Scientist: The target is an ADF-H domain-containing protein from Dikarya: MSSNLYTFSSVVLSNIKKFRFESIKSDSLQASIYKINKDSYEIEQEEIDDDDDIDSVELLVEELPDNQPRYIILSYPYKTNDNRLKTPLVLIYWIPPTTSQQYKMLYAGAVEIFRDKAGVNKLIKIEDEEEFESLDELIKD

The starting binder is: PPKYPSKEDLEEFYSYLEEFNRIGEFNEKVQIFLEMFLNAPKELRKEFIEAFKEYLEEQKEEYEKENQ

Predicted complex (target, then binder):
Amino acid sequence: MSSNLYTFSSVVLSNIKKFRFESIKSDSLQASIYKINKDSYEIEQEEIDDDDDIDSVELLVEELPDNQPRYIILSYPYKTNDNRLKTPLVLIYWIPPTTSQQYKMLYAGAVEIFRDKAGVNKLIKIEDEEEFESLDELIKD
Amino acid sequence: PPKYPSKEDLEEFYSYLEEFNRIGEFNEKVQIFLEMFLNAPKELRKEFIEAFKEYLEEQKEEYEKENQ
């Protein structure tokens, strides 16, 4: 079955492309957060309160709801032992434990098309805030 | 892209979907849940089936209470 259920606006697709392009050039952590409209099945980019850039894992966690899922495209720059800059992109699939069954199904159904549109290979499922402490290991694996 | 669900996963999910259809009047929701399931990647498939099973049990309890 073709996945016609979920939609992306041209603005959201453009923003994902811009994020990918800008992350290659940066040595700073960057993240963008997306949600699904439960009534229209449209993928929406979440607006960040006070327009603070997310440049740390701690700030990312502060932006996440405790009862609903999110998709997060994360650029995680680090330097290798030989001092080369690597800027991997990962998809974080945030599914907190109080997520309703309907939301779990909604997000599970869209994650593959989202990963395809985002052009990100690595998927990391995170179910509670403590798991972000292991993120460095999960990304560098 | 993910591979099509295994025969076993498909049969299991379809059995729950048929039960949901018997207690519901919502053909649109049946098709939506099927599309979500078919789109879900392999690594999330068991979790999806369990989520639907729990949702189905919630709906069955609501239906039975309304019809007593």

Colleague: All structures and rankings here are computed, so anything said about binding is a prediction, not a measurement.

Scientist: How does the binder fare with F33->P, E35->K, L44->F and E58->Y?

Colleague: It ranks far lower than the start. Binder positions 33 and 35 nearly let go of target M105 and L5, while F44 trades target A108 for V111, L123 and K125. Proline may disturb the second helix, though no edit is isolated.

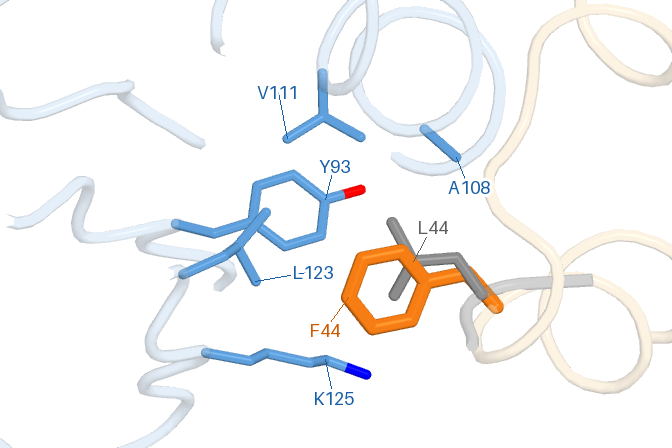
Binder edit L44->F, with the old side chain gray, the new one orange, and target Y93, A108, V111, L123 and K125 blue. Only one of the repeated predictions is pictured each time, with dashes for its possible hydrogen bonds; the discussion ignores those that don't recur across predictions.

Scientist: What about I32->S, F33->T, A51->G and F52->L?

Colleague: That ranks far lower, with no reliable placement on the target. Binder I32 originally rests on target L5 and Y41, and the other three on target M105, so shrinking them all probably removes too much nonpolar surface.

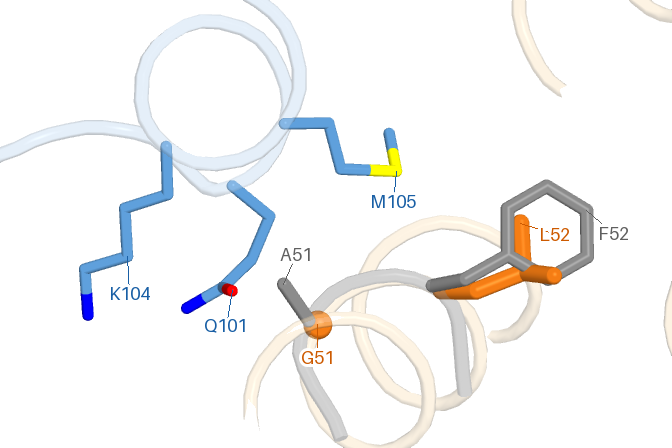
A51->G and F52->L beside target Q101, K104 and M105.

Scientist: And P1->Q, F33->L, N39->Q and F48->L?

Colleague: Much lower, and the binding mode is uncertain. Both binder phenylalanines lie against target M105 in the baseline. Aromatic rings pair well with methionine, and leucines may not cover it as fully.

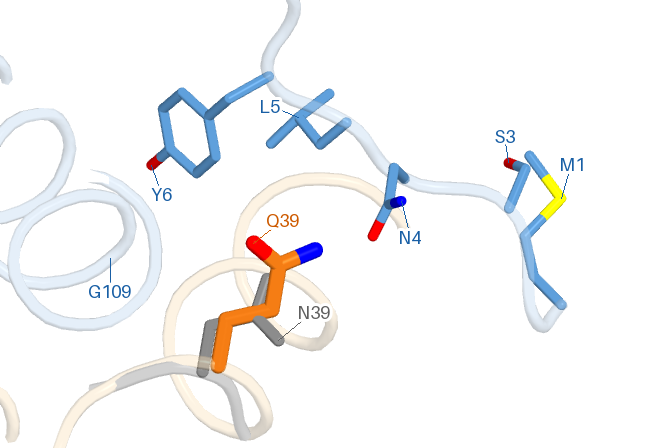
N39->Q near target L5, Y6 and G109.

Scientist: What happens with P2->N, I23->L, E35->M and N39->A?

Colleague: This variant ranks higher and becomes the baseline, carrying all four edits forward. Binder position 35 still meets target L5, now with a nonpolar side chain that should suit leucine better than glutamate does. Binder A39 keeps the contact with target G109, perhaps without the cost of burying an amide. Binder N2 grazes target E112, and L23 stays outside the interface. The gain cannot be assigned to one edit.

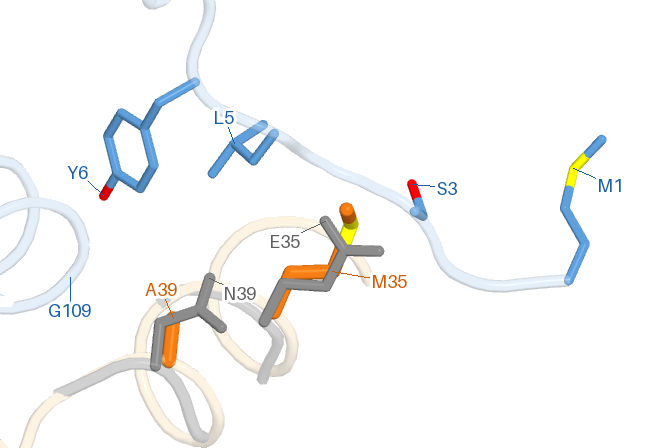
N39->A and E35->M with target L5, Y6 and G109.

Scientist: From there, how about N2->L, I32->N, F33->L and E58->R?

Colleague: The ranking falls far lower. Binder N32 keeps target L5 and Y41, even hydrogen bonding to the latter, and binder L33 still meets target M105. Only glancing contacts disappear, so the contacts leave the drop largely unexplained.

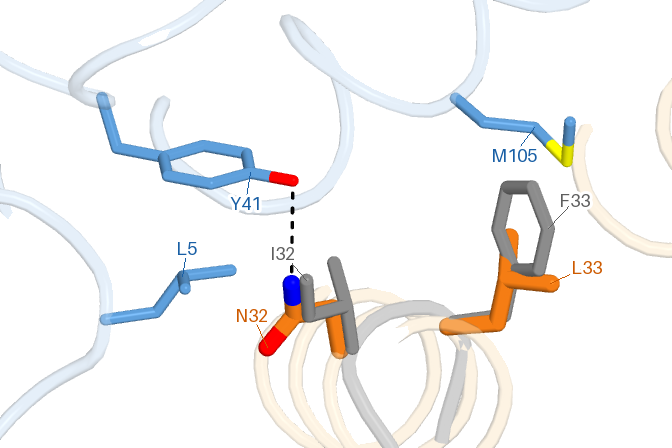
I32->N and F33->L beside target L5, Y41 and M105.

Scientist: What do M35->S, L44->I, F52->L and E54->H give?

Colleague: A far lower rank and no dependable model of the complex. The replaced residues touch target L5, Y93, A108, M105 and Q101, so the edits may loosen several parts of the interface together.

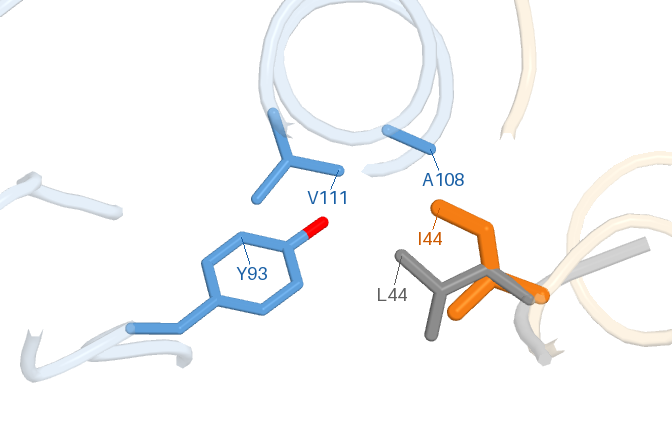
L44->I near target Y93, A108 and V111.

Scientist: And E25->D, V30->A, Q31->R and F33->Y?

Colleague: Together they rank higher, and all four join the baseline. Binder Y33 sits against target M105 as phenylalanine did, keeping the ring and adding a hydroxyl. The other three positions have no lasting target contact before or after. They might affect the binder's own fold, but the contacts do not reveal the source of the gain.

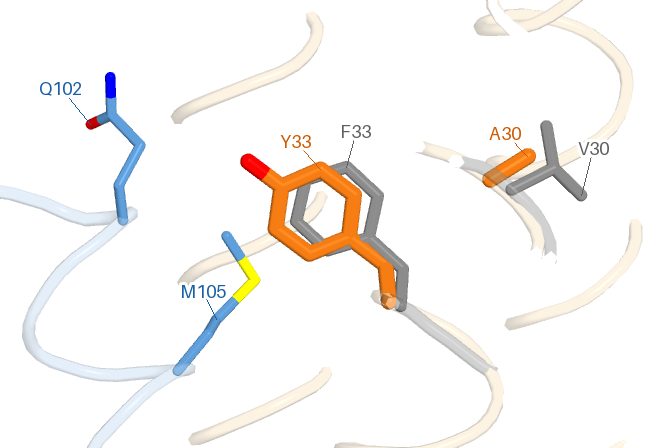
F33->Y and V30->A with target Q102 and M105.

Scientist: How do Y4->P, A39->G, P41->A and E47->D compare?

Colleague: They rank about level, so the baseline stays. Binder A41 retains target V111 and E112, and the shorter acid D47 still forms a salt bridge with target K125. Binder G39 only brushes target G109 and binder A40 loses target A108, but added packing elsewhere on target K104, V111 and E112 may compensate.

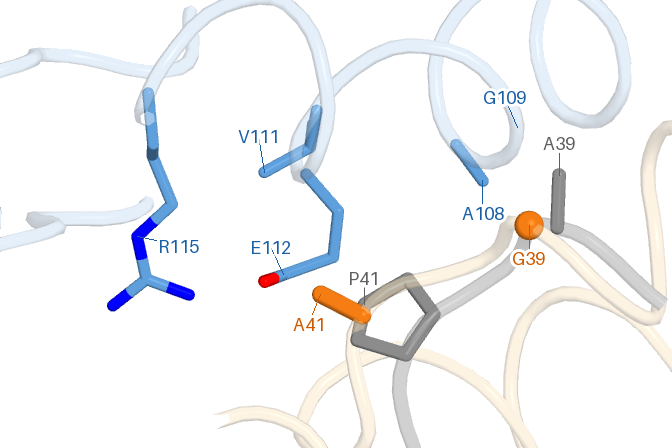
P41->A and A39->G near target A108, G109, V111 and E112.

Scientist: What about F48->W, A51->V, F52->L and E54->W?

Colleague: That variant ranks far lower and cannot be placed with confidence. These binder positions normally face target M105 and Q101, and enlarging three of them could crowd the third helix away.

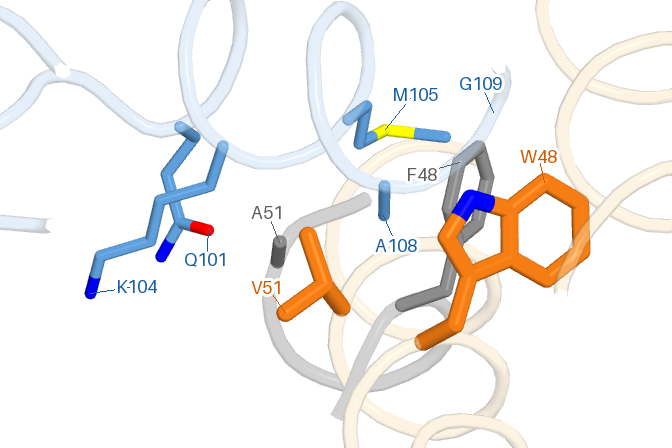
F48->W and A51->V beside target Q101, K104 and M105.

Scientist: Suppose the edits are A39->D, F48->L, F52->L and E54->A?

Colleague: The design ranks much lower. Binder D39 shifts from target G109 to S2 and S3, hydrogen bonding with S3. Both leucines still reach target M105, but binder A40 and A51 lose target A108 and Q101, respectively. The new bonds apparently cannot offset the altered packing.

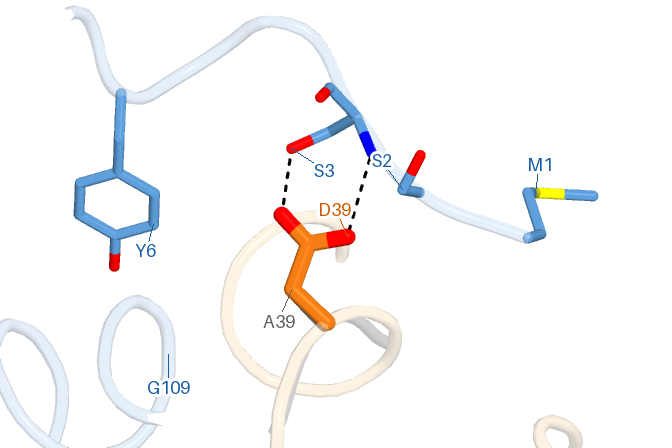
A39->D with target S2, S3 and G109.

Scientist: And A51->V, F52->Y, Y55->N and E58->Q?

Colleague: Far lower. Binder V51 exchanges target M105 for K104. Binder N55 hydrogen bonds to target Q102 where tyrosine packed against it. Positions 52 and 55 still touch target M105, but may enclose it less well.

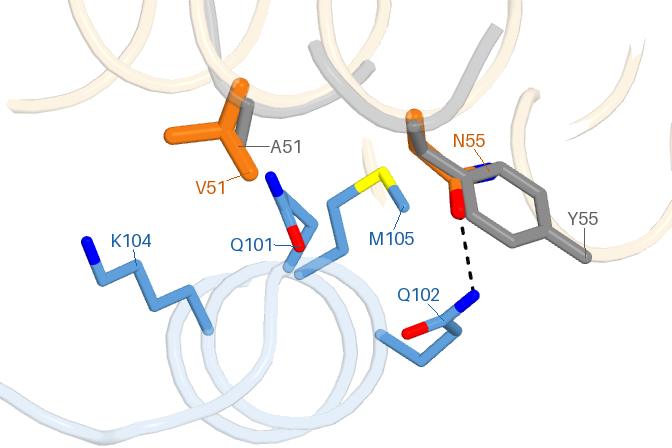
Y55->N and A51->V near target Q101, Q102, K104 and M105.

Scientist: Where do L44->N, A51->V, F52->Y and E54->Q land?

Colleague: Much lower, without a trustworthy bound structure. Asparagine puts a polar group where binder L44 lay on target Y93 and A108. The edits at 51 and 52 recur from the previous variant, making them suspects too.

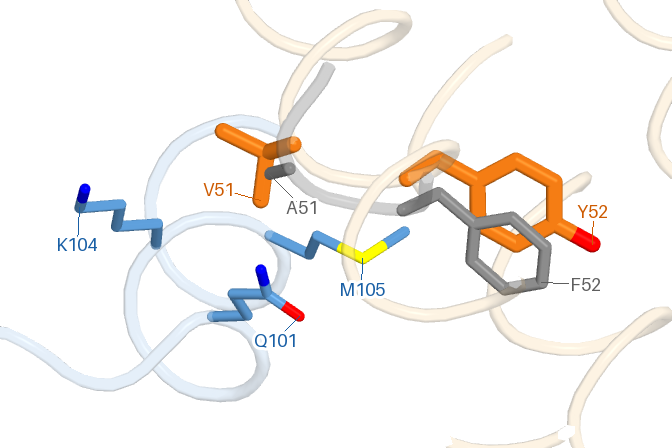
A51->V and F52->Y beside target Q101, K104 and M105.

Scientist: What follows from A40->Y, L44->F, F48->K and F52->V?

Colleague: It ranks far lower, and its placement is unresolved. Tyrosine may not fit where binder A40 meets target A108, while a charged lysine and a small valine replace two rings against target M105.

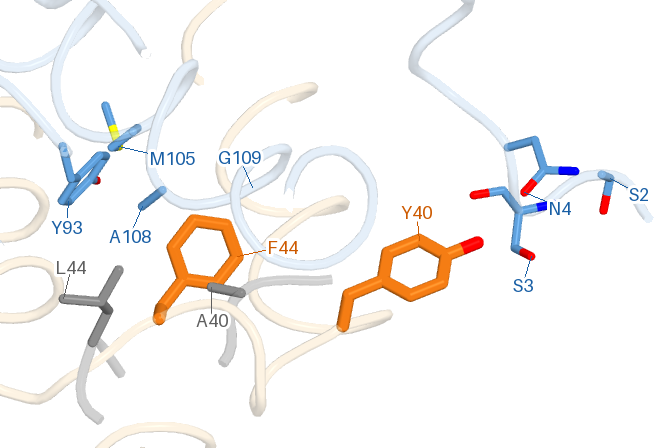
A40->Y and L44->F laid onto the earlier design's pose, near target Y93, M105 and A108.

Scientist: How about A40->F, F48->Y, A51->F and E58->L?

Colleague: Again far lower, with no convincing complex. Binder A40 and A51 lie against the target helix bearing Q101, M105 and A108, and large rings there would plausibly hold the proteins apart.

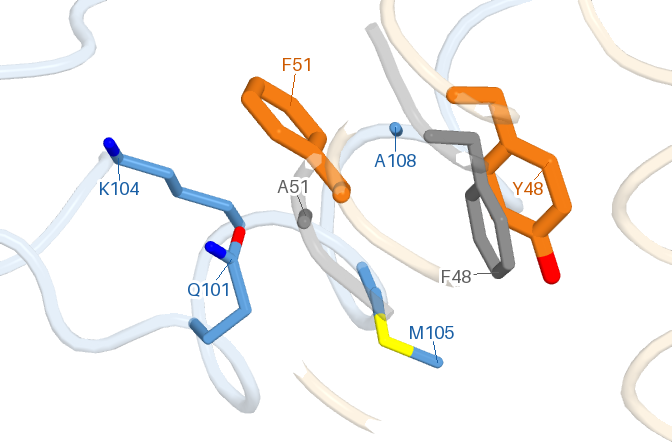
A51->F and F48->Y with target Q101, K104, M105 and A108.

Scientist: And I32->R, M35->I, A51->D and F52->Y?

Colleague: These rank far lower. Binder R32 keeps target Y41 but loses L5, and binder D51 reaches target K104 while placing a charge beside M105. Charges on nonpolar patches may cost more than is gained by a new hydrogen bond from binder E54 to target Q101.

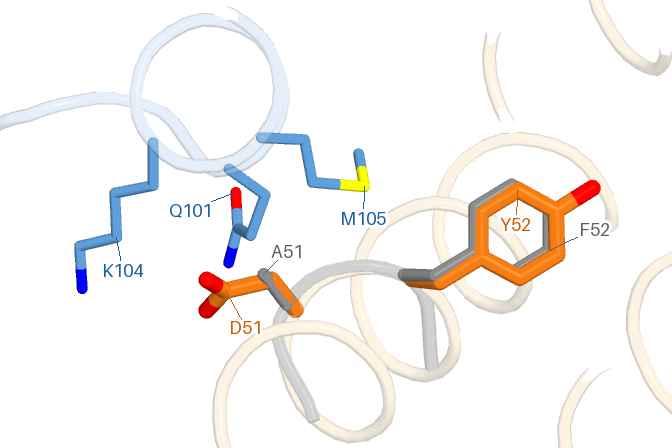
A51->D and F52->Y near target Q101, K104 and M105.

Scientist: What do Y14->F, M35->Q, M36->Q and P41->A do?

Colleague: They send the rank far lower and leave the docking uncertain. Binder M36 normally spans target L5, Y41, M105 and L106, with binder M35 also on L5. Since P41->A appears in the variant that ranks level, the polar glutamines are likelier causes.

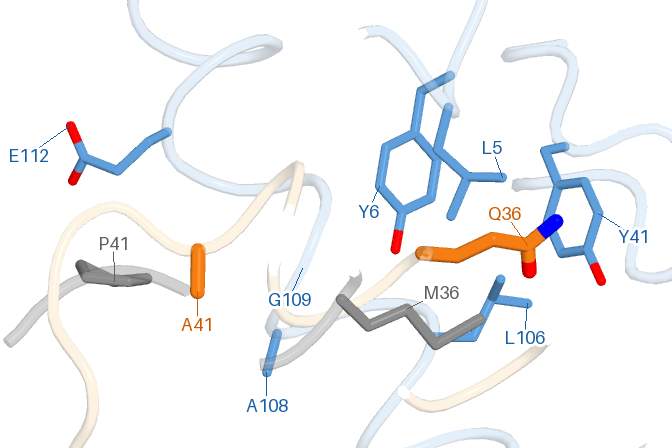
M36->Q and P41->A laid onto the earlier design's pose, near target L5, Y41, L106 and E112.

Scientist: What about A40->V, L44->I, F48->W and E54->A?

Colleague: It ranks lower, though less severely. Binder W48 stays on target M105 and hydrogen bonds to its backbone. However, binder I44, A39 and A51 lose target A108, G109 and Q101, respectively, suggesting a poorer fit along that helix.

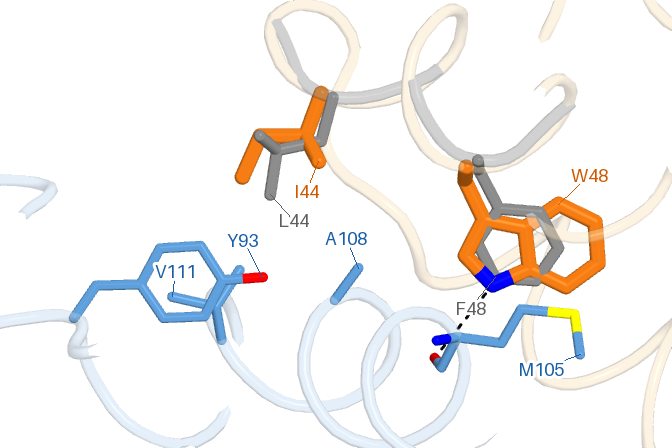
L44->I and F48->W beside target Y93, M105 and A108.

Scientist: And M36->F, A39->L, F48->M and E58->R?

Colleague: Far lower. Binder positions 36, 39 and 48 keep their partners and between them add contacts with target L5, Y6 and A108. The contacts do not explain the loss, and touching more residues need not mean fitting better.

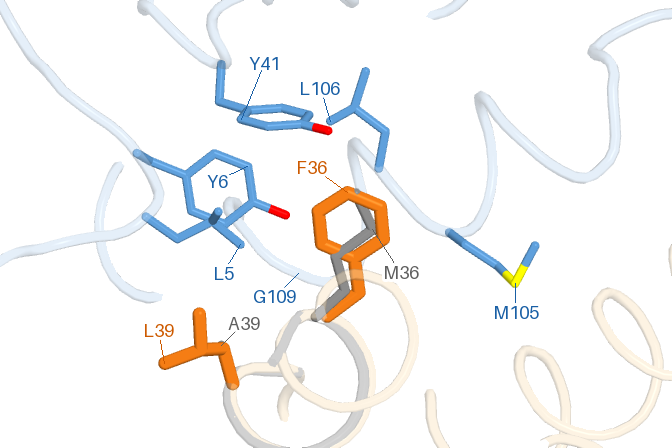
M36->F and A39->L with target L5, Y6, Y41, M105 and G109.

Scientist: How do M35->L, L44->F, A51->G and F52->R fare?

Colleague: They rank much lower. Binder R52 and G51 leave target M105, binder M36 loses target L5 and Y41, and the salt bridge to target K125 breaks. Binder Y33 and E58 gain hydrogen bonds to target Q101, suggesting that the binder shifts at the expense of its nonpolar packing.

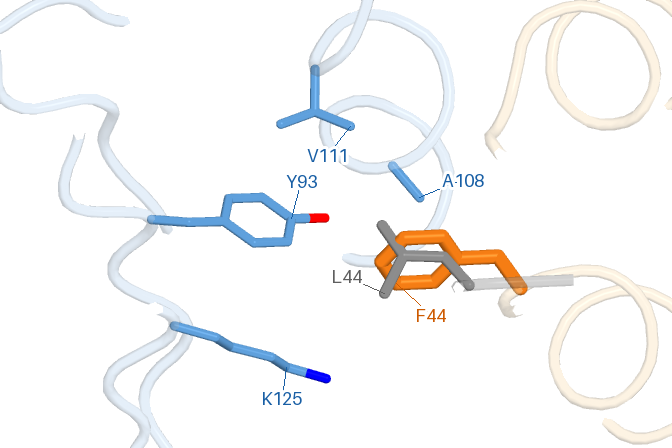
L44->F near target Y93, A108, V111 and K125.

Scientist: Which design is best overall?

Colleague: The one carrying P2->N, I23->L, E25->D, V30->A, Q31->R, F33->Y, E35->M and N39->A. It ranks far higher than the start, with a confidently predicted interface: PNKYPSKEDLEEFYSYLEEFNRLGDFNEKARIYLMMFLAAPKELRKEFIEAFKEYLEEQKEEYEKENQ

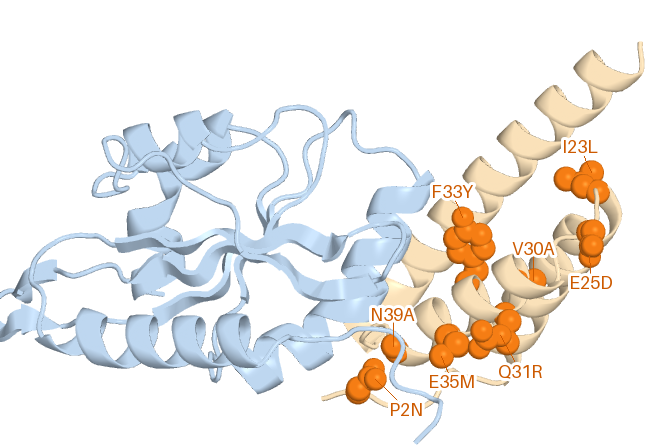
The final complex, with the target pale blue, the binder pale orange, and side chains that differ from the start as orange spheres.

Scientist: What does this target want from a binder?

Colleague: The edits come in groups, so preferences at single positions are inferences. The predictions favor surrounding target M105 with aromatic rings, from binder Y33, F48, F52 and Y55. They also favor nonpolar binder I32, M35 and M36 over the target's L5 and Y41 patch, leucine at binder 44 against target Y93 and A108, and small alanines at binder 39, 40 and 51, where the target helix lies close. At the rim, binder P41 meets target V111 and E112, and an acid at binder 47 pairs with target K125; both positions seem to allow some change.

The predictions disfavor polar or charged replacements in the nonpolar core, bulk at those alanines, and loss of the ring at binder 33. Every variant replacing binder F48 or F52 ranks lower, even with another aromatic, and extra hydrogen bonds do not rescue designs that give up close nonpolar packing.